# A Three-Helix Minibinder on a GGDEF Response Regulator from Methylophaga frappieri

The surface covered here is a shallow, largely greasy groove between two target helices, bordered by strands and a loop and rimmed with charged and polar groups. It belongs to a response regulator from Methylophaga frappieri that contains a CheY-like receiver domain and a GGDEF domain, the latter a fold best known for making cyclic di-GMP. The binder is a 75-residue bundle of three helices. All structures and outcomes below are computed, not measured, and only experiments could confirm the binding effects.

Target sequence: MILSVMTQPENFTQDALTSQANVLEALLKQWHEAIEHESSVSVFLIKIDAYEEIEKKAACTRKILHKINQLLNRQDDHLCHFNRNMIMFITSELSYRQACQFAERIQASIVSLGLQQQINQTASAGITLSIGHVTYSPQREDTVGILDILSAAVRYCQEASKAGGNRCQTRLHTTVLR

Starting binder sequence: NKRESKRRIARRFFLILIFRYLDRLEEEEEGDGRVEEEADELLERLMRFFRENGFDVDEYVEYLIRLFRRFFRRR

A model of the two together, with the target as the first chain:
Amino acid sequence: MILSVMTQPENFTQDALTSQANVLEALLKQWHEAIEHESSVSVFLIKIDAYEEIEKKAACTRKILHKINQLLNRQDDHLCHFNRNMIMFITSELSYRQACQFAERIQASIVSLGLQQQINQTASAGITLSIGHVTYSPQREDTVGILDILSAAVRYCQEASKAGGNRCQTRLHTTVLR
Amino acid sequence: NKRESKRRIARRFFLILIFRYLDRLEEEEEGDGRVEEEADELLERLMRFFRENGFDVDEYVEYLIRLFRRFFRRR
Repeated sequence: MILSVMTQPENFTQDALTSQANVLEALLKQWHEAIEHESSVSVFLIKIDAYEEIEKKAACTRKILHKINQLLNRQDDHLCHFNRNMIMFITSELSYRQACQFAERIQASIVSLGLQQQINQTASAGITLSIGHVTYSPQREDTVGILDILSAAVRYCQEASKAGGNRCQTRLHTTVLR
Repeated sequence: NKRESKRRIARRFFLILIFRYLDRLEEEEEGDGRVEEEADELLERLMRFFRENGFDVDEYVEYLIRLFRRFFRRR
């Protein structure tokens, strides 16, 4: 729903900061609803591996965003650019297992696209993703805030990238993330 | 109403600063010990933005503190 409103051609393509703010506003709302419904929120940070070495960065990014968007079919799904080589996706009401499965589905779907780019070598390599994600069930008077889960997702994405990329990283969070 | 509109503007500016903070955290690889200091800087910049744009800072103080606490934990 919110993605549909945010993806009106002018707003989505011309105002990334407005799109980013709308995604975080959706996360604030979903956080409150998760407390009330005793459910969860999930945040995914998706990094395009070896981005600086990709020859046609904009075209590659557009294909990746298009594919990810084709996988989104839930009303609470919200997607935006995080920065030039990273995408942020949020949703709600996934179990930890479901979130892991979805991250792996995204990562595998990009591999199966068969995007081939010259990457700093004499040989081509397939385009892959590093994904960090967190699923959390917030409580009233919780010691964990929204920035804690966002920061954790960033760290997990960094871990996936440093481990060689083309993988997902998370941890099961039922208590304080630090 | 006018108060709600100004709160929405303040919230959106705060969220933009949150994205900038997260982007910097991604670049630096470590930032655990600096989170609280950077949060104070973000809050001060937001308060300065309100004063410069003619918003009544006292009217919004509690709102901003609640918003800040949802994003930053002090313990």

In the starting model, the binder's first helix does most of the work. Its L15, I18, F19 and L22 pack against target residues that include L24, F82, L147 and L150, while R11 and R12 form salt bridges with target E25. Binder D23 hydrogen-bonds to target N83, and binder E26 pairs with target K47. At the end of the third helix, binder R70 and F71 meet target L28, I146 and L147. Each trial applies one or more changes to the running best, which at first is this starting design.

Trial 1. Looking at R to S at position 70, the predicted binding verdict is favorable, and the variant becomes the running best. The position lies on the binder's third helix. R70 packs on target L28 and pairs backbone to backbone with target I146. S70 keeps the backbone pairing, gives up the packing and gains a hydrogen bond to target H32. A small polar side chain probably suits the neighborhood of this histidine better than a long charged one.

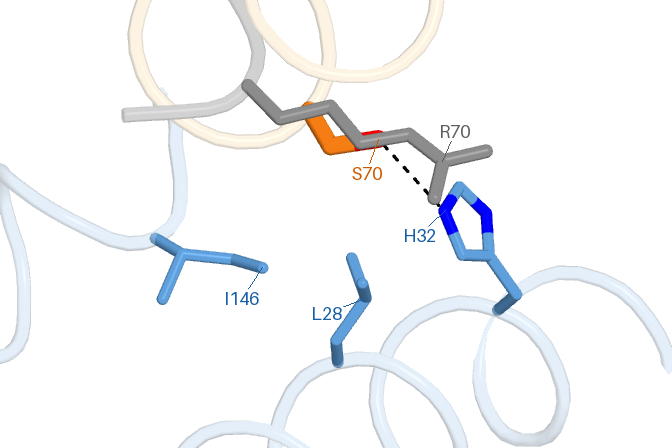
R to S at position 70, with the old side chain in gray, the new one in orange and target residues L28, H32 and I146 in blue. The close-ups each come from a single predicted structure, whose polar contacts are dashed; the description keeps to bonds found in a majority of the models.

Trial 2. If the binder takes on V to L at position 35, its engagement with the target will likely be severely impaired, so the running best stays. V35 sits on the second helix, at the edge of the interface, where it only grazes target L147 and D148. With L35 the model finds no dependable placement for the binder. The added bulk may be unwelcome, but such slight contacts do not explain so large a loss.

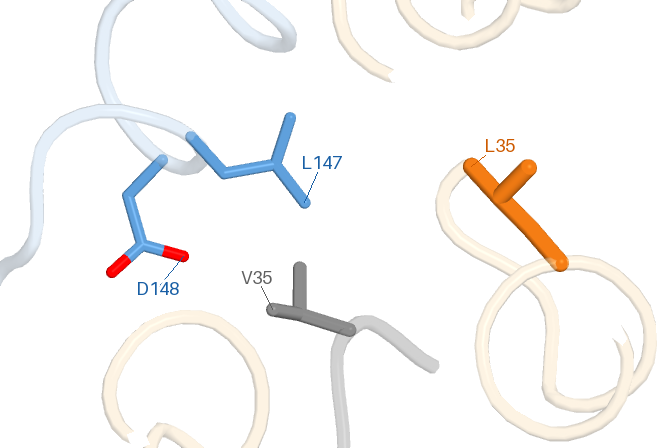
V to L at position 35, laid onto the earlier design's pose, near target residues L147 and D148.

Trial 3. Benchmarked against the running best, the variant with Y to F at position 21 and R to Q at position 74 ranks far lower for predicted binding and is set aside. Y21, on the first helix, packs on target L147. R74, in the tail, lies against target R178 despite their like charges. The variant has no trustworthy docked arrangement. F21 loses only a hydroxyl and Q74 removes a charge clash, so the contacts do not explain the result, and the two changes cannot be separated.

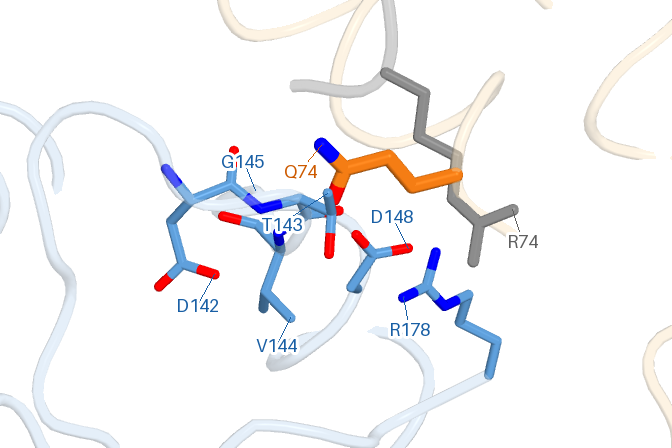
R to Q at position 74, laid onto the earlier design's pose, with target residues D142, T143, V144, G145, D148 and R178.

Trial 4. Looking at L to Q at position 25, the predicted binding verdict is strongly unfavorable, and the running best is unchanged. L25 is on the first helix, packing on target S151 and V154 while its backbone hydrogen-bonds to target Q158. Q25 keeps that backbone bond and adds a hydrogen bond to S151, but the packing is gone. The likely reason is that one polar contact does not repay the loss of greasy contact.

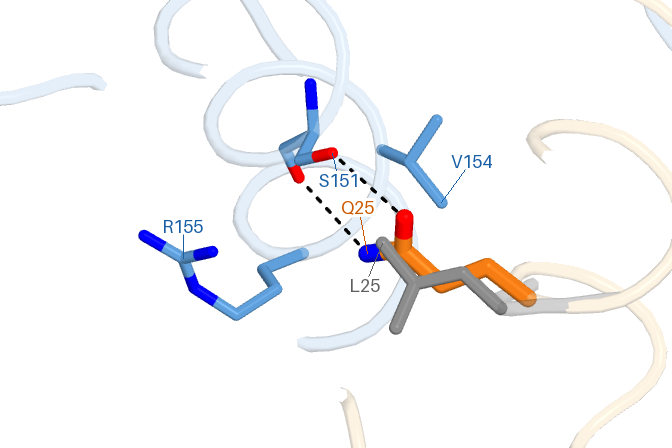
L to Q at position 25, beside target residues S151, V154 and R155.

Trial 5. If the binder takes on R to S at position 12 together with Y to E at position 21, its engagement with the target will likely be severely impaired; neither change is kept. Both positions are on the first helix. R12 forms a salt bridge with target E25 and hydrogen bonds to N22 and the backbone of T18, while Y21 packs on L147. The variant yields no reliable complex. S12 cannot pair with E25, and E21 puts a charge beside a greasy residue; either could contribute.

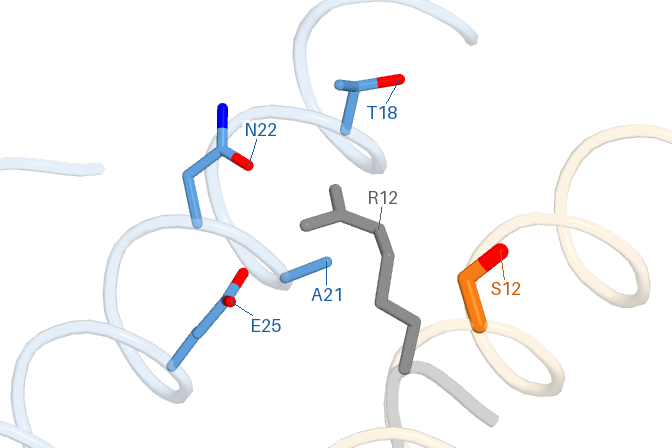
R to S at position 12, with target residues T18, A21, N22 and E25.

Trial 6. Benchmarked against the running best, the F to D variant at position 19 ranks far lower for predicted binding, and F19 stays. This first-helix side chain is deeply engaged, packing on target Q20, L24, C80, F82 and M88. With D19 the predicted complex loses its definition altogether. A small, charged side chain is probably a poor substitute for a large aromatic one among such greasy neighbors.

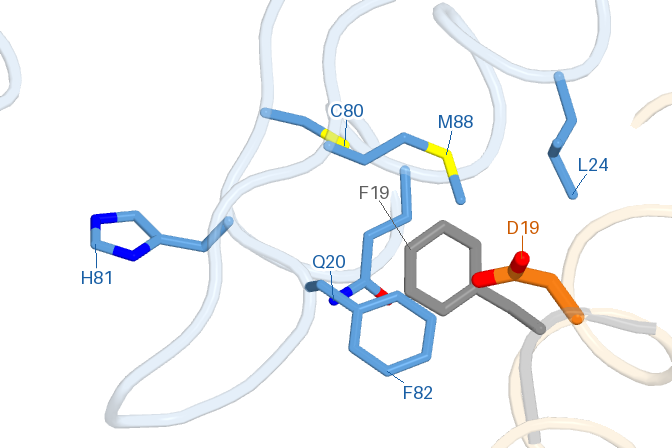
F to D at position 19, laid onto the earlier design's pose, with target residues Q20, L24, C80, H81, F82 and M88.

Trial 7. Looking at R to H at position 12, L to I at position 22 and R to E at position 73, the predicted binding verdict is strongly unfavorable, and the running best stands. R12 holds target E25, N22 and T18 as before. L22, also on the first helix, packs on F82, L147 and L150. R73, in the tail, hydrogen-bonds to the backbones of R140 and D142 and packs on T143, V144 and G145. The variant has no settled pose. The reversed charge at position 73 may hurt, but the three changes cannot be told apart.

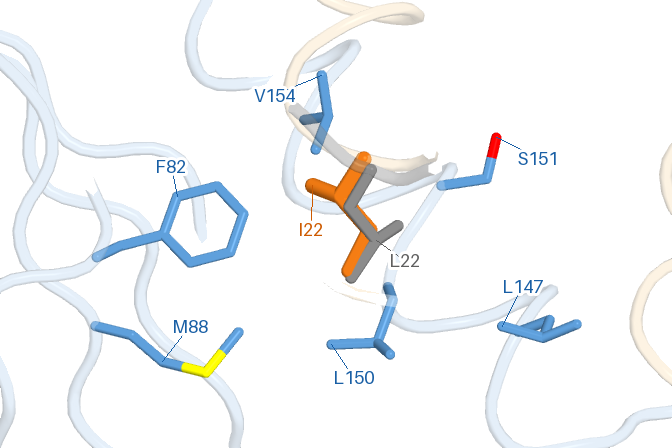
L to I at position 22, with target residues F82, M88, L147, L150, S151 and V154.

Trial 8. If the binder takes on L to E at position 22, its engagement with the target will likely be severely impaired, so L22 remains. This is the same first-helix leucine that packs on target F82, L147 and L150, now changed alone. With E22 no convincing arrangement emerges. A negative charge is probably costly among these three greasy side chains.

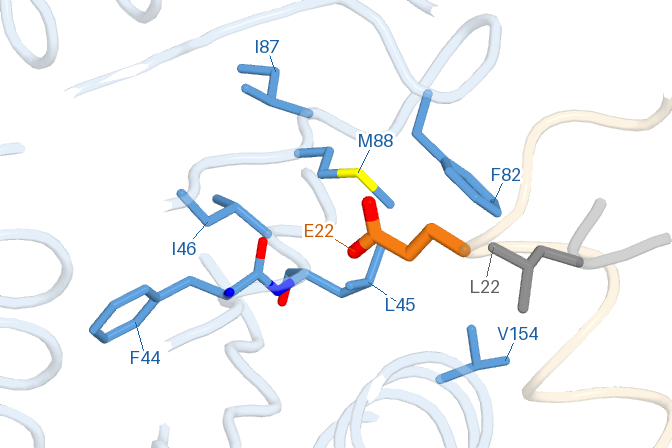
L to E at position 22, laid onto the earlier design's pose, with target residues F44, L45, I46, F82, I87, M88 and V154.

Trial 9. Benchmarked against the running best, the I to L variant at position 18 ranks far lower for predicted binding and is not carried forward. I18, on the first helix, packs on target L24 and L147. L18 is equally greasy and the same size, yet the model cannot place the binder with confidence. Side-chain shape may matter here, though the contacts alone do not account for so large a drop.

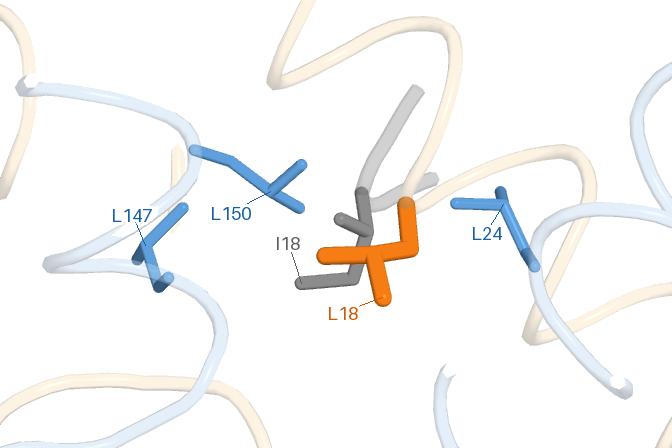
I to L at position 18, with target residues L24, L147 and L150.

Trial 10. Looking at Y to A at position 21 and L to R at position 25, the predicted binding verdict is strongly unfavorable, and both original residues stay. On the first helix, Y21 packs on target L147, and L25 packs on S151 and V154. The variant gives no dependable interface. A21 is too small to fill the tyrosine's place, and R25 brings charge where a greasy side chain sat; the shares of blame are unknown.

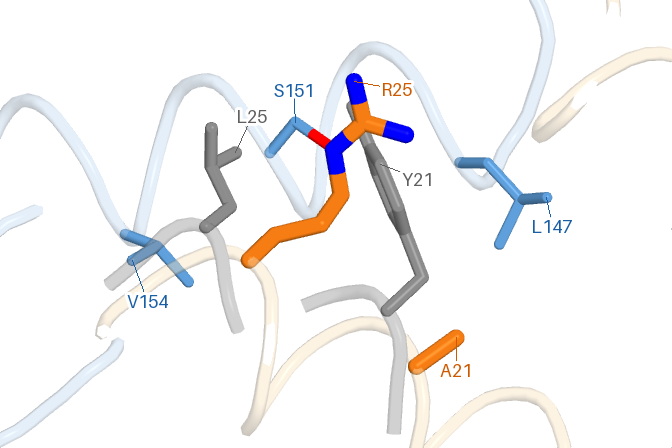
Y to A at position 21 and L to R at position 25, with target residues L147, S151 and V154.

Trial 11. If the binder takes on D to V at position 23, its engagement with the target will likely be impaired, and the running best is kept. D23, on the first helix, hydrogen-bonds to target N83. V23 cannot do so with its side chain; it makes only faint contact with M86 and V154, and the binder adopts a different pose. Losing the polar partnership is the likeliest cost.

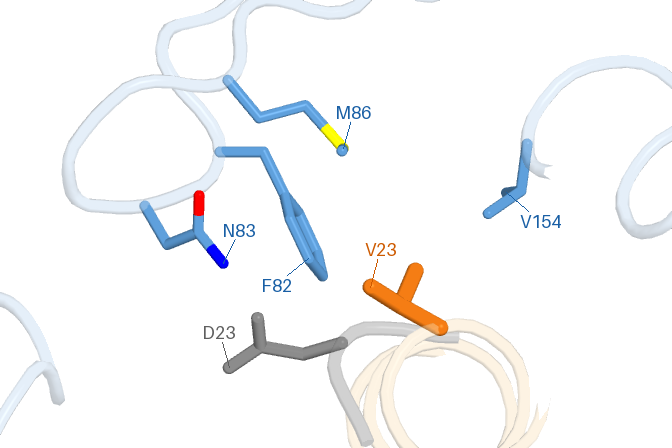
D to V at position 23, with target residues F82, N83, M86 and V154.

Trial 12. Benchmarked against the running best, the variant with I to F at position 16, E to S at position 29 and F to H at position 71 ranks lower for predicted binding and is dropped. I16, on the first helix, loses its packing on target L17. E29, in the loop after that helix, loses a salt bridge with K162. On the third helix, H71 still packs on L147 and gains a hydrogen bond to D148, but gives up I146 and the backbone pairing with L147. The pose shifts: R12, Y63 and L64 gain packing on A21, H32 and L28, while R11 loses E25 and S70 loses both H32 and I146. The lost polar contacts probably outweigh the gains, with no single change to blame.

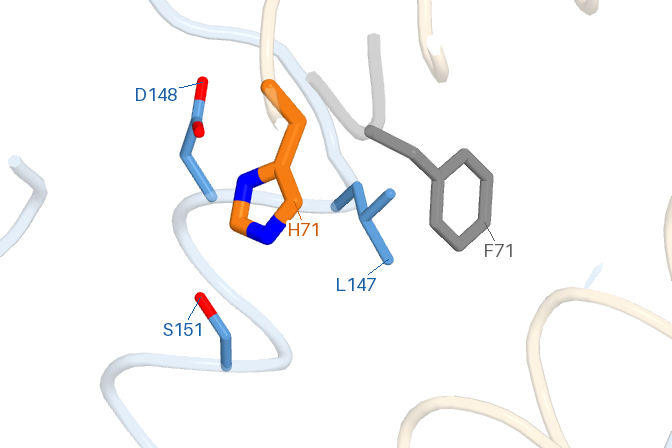
F to H at position 71, with the old binder laid onto the new pose, near target residues L147, D148 and S151.

Trial 13. Looking at L to F at position 15 and E to A at position 29, the predicted binding verdict is strongly unfavorable, and neither is adopted. L15, on the first helix, packs on target L24 and E25; E29, in the loop, pairs with K162. The variant has no well-defined pose. The bulkier F15 may fit poorly and A29 cannot form the salt bridge, but the changes were not tested apart.

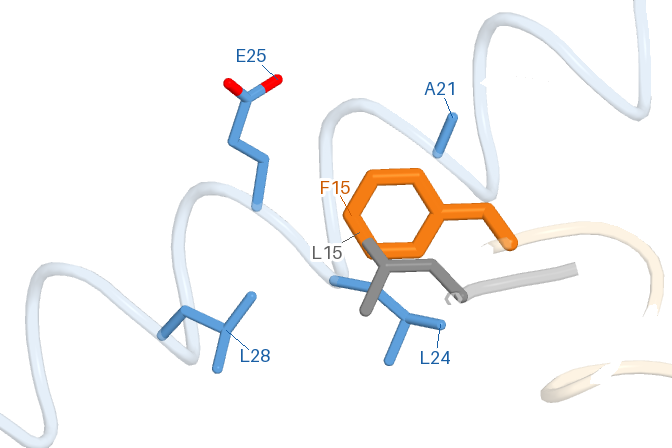
L to F at position 15, with target residues A21, L24, E25 and L28.

Trial 14. If the binder takes on D to Q at position 23, E to G at position 29 and R to W at position 74, its engagement with the target will likely be enhanced, and all three enter the running best. Q23 exchanges the bond to target N83 for one from its side chain to the backbone of F82, and also packs on F82. G29 gives up the salt bridge with K162, and W74 has no lasting contact in place of R74's awkward position by R178. R73 loses its bonds to the backbones of R140 and D142. Q23's longer, uncharged side chain may help, but the credit cannot be divided.

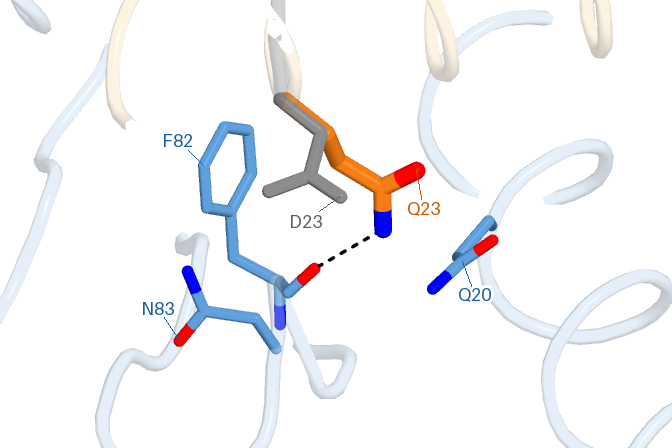
D to Q at position 23, with target residues Q20, F82 and N83.

Trial 15. Benchmarked against the running best, the L to F variant at position 22 ranks far lower for predicted binding, so L22 stays. F22 still packs on target F82 and L150 and adds L45 and V154, but loses L147. Nearby, E26 gains a hydrogen bond to N83 while L25 loses V154. The larger ring probably disturbs a close fit, although the contact changes look modest beside the size of the loss.

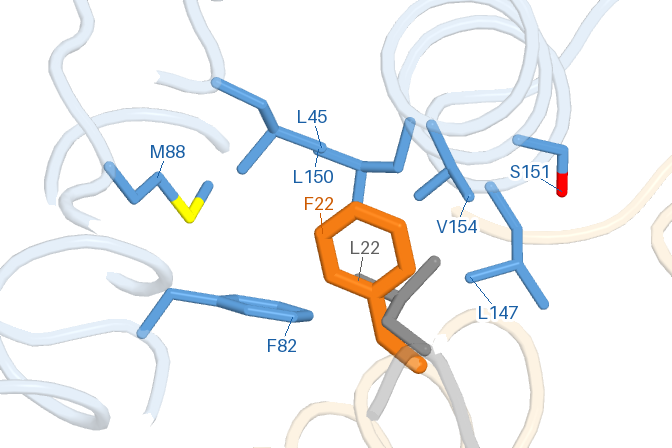
L to F at position 22, with target residues L45, F82, M88, L147, L150, S151 and V154.

Trial 16. Looking at R to L at position 11 and L to Y at position 25, the predicted binding verdict is neutral, and the running best is retained. L11 swaps a salt bridge with target E25 for packing on it, while binder R8 picks up a salt bridge with the same residue. Y25 keeps the packing on S151 and V154 and adds packing and a hydrogen bond with R155. E30 also packs on R155, and F71 on L28. R8 may compensate for the charge lost at position 11.

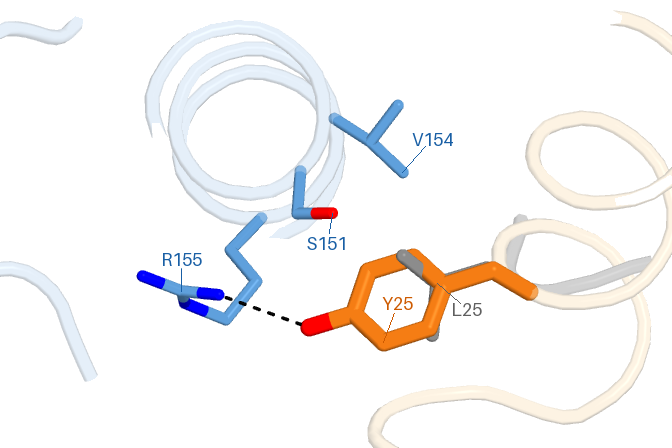
L to Y at position 25, with target residues S151, V154 and R155.

Trial 17. If the binder takes on D to P at position 32 and E to A at position 38, its engagement with the target will likely be enhanced, and both are carried forward. Position 32 is in the loop after the first helix and position 38 is on the second; neither touches the target before or after. The one gain is R73's restored hydrogen bond to the backbone of target D142. The contacts do not otherwise explain the improvement.

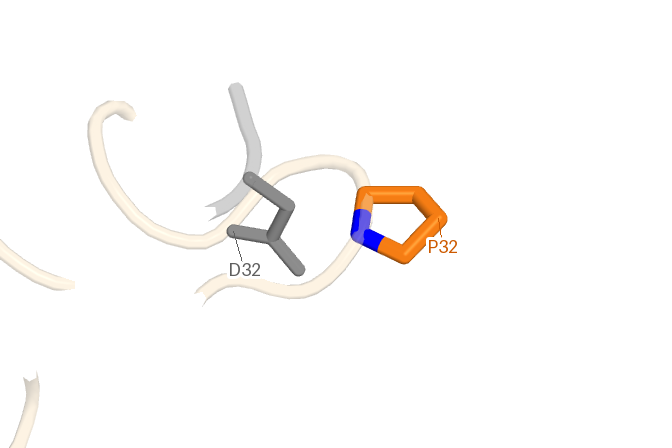
D to P at position 32, with the old binder laid onto the new pose and no target residue close enough to be drawn.

Trial 18. Benchmarked against the running best, the variant with E to P at position 30, F to Y at position 71 and R to E at position 73 ranks far lower for predicted binding and is rejected. P30, in the loop, loses E30's salt bridge with target R155. Y71 keeps F71's contacts with I146 and L147 and adds a hydrogen bond to the backbone of L24. E73 loses the bond to D142 and the packing on V144 and G145, keeping only T143. The two lost polar contacts are the likelier causes, though they are not separated.

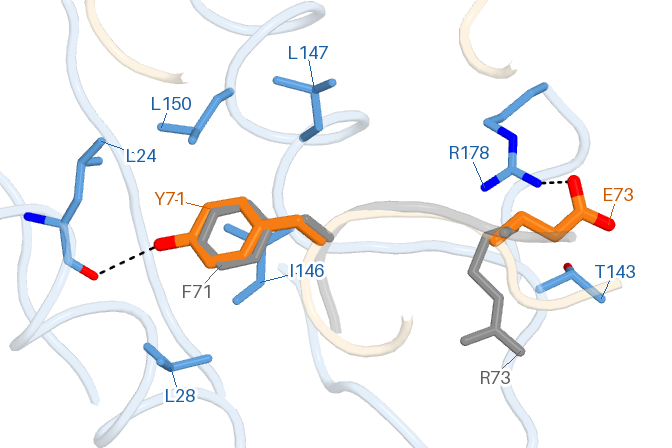
F to Y at position 71 and R to E at position 73, with target residues L24, L28, T143, I146, L147, L150 and R178.

The overall best is the design reached in trial 17, predicted to bind far better than the start. It carries S70, Q23, G29, W74, P32 and A38.

Final binder sequence: NKRESKRRIARRFFLILIFRYLQRLEEEGEGPGRVEEAADELLERLMRFFRENGFDVDEYVEYLIRLFRSFFRWR

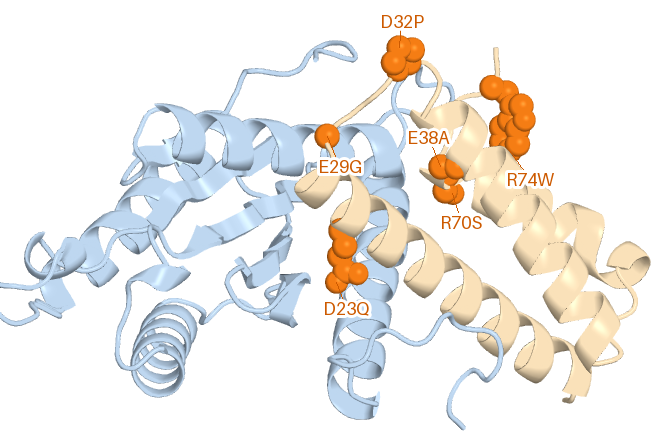
The whole final complex, with the target in pale blue, the binder in pale orange and the side chains that differ from the start as orange spheres.

What this target wants from a binder, as far as the predictions show, is a greasy first helix with polar groups around it. They favor F at position 19 and L at position 22, facing target F82 and its greasy neighbors. D fails at 19, and E and F each fail alone at 22. I at position 18 also looks exacting, since even L is predicted to be far worse. Position 25 favors a side chain that keeps packing on S151 and V154: L serves, Y is tolerated alongside another change, and Q does poorly.

Around this core, the predictions favor a polar side chain at position 23, where V loses ground, and a small polar one at position 70, near H32. Positive charge near target E25 seems useful, with R8, R11 and R12 all reaching it in the final model, though position 11 can apparently change when R8 steps in. Keeping Y21, R12 and R73 is the cautious choice, but every change there came with others, so their separate worth is unproven. The loop at position 29 is equally unresolved: G appears in a winning combination, S and A in losing ones.

The predictions advise against charge in the greasy groove and against assuming that similar side chains are interchangeable. They also advise against judging a change by its contacts alone, since positions 32 and 38 improve the prediction together without touching the target.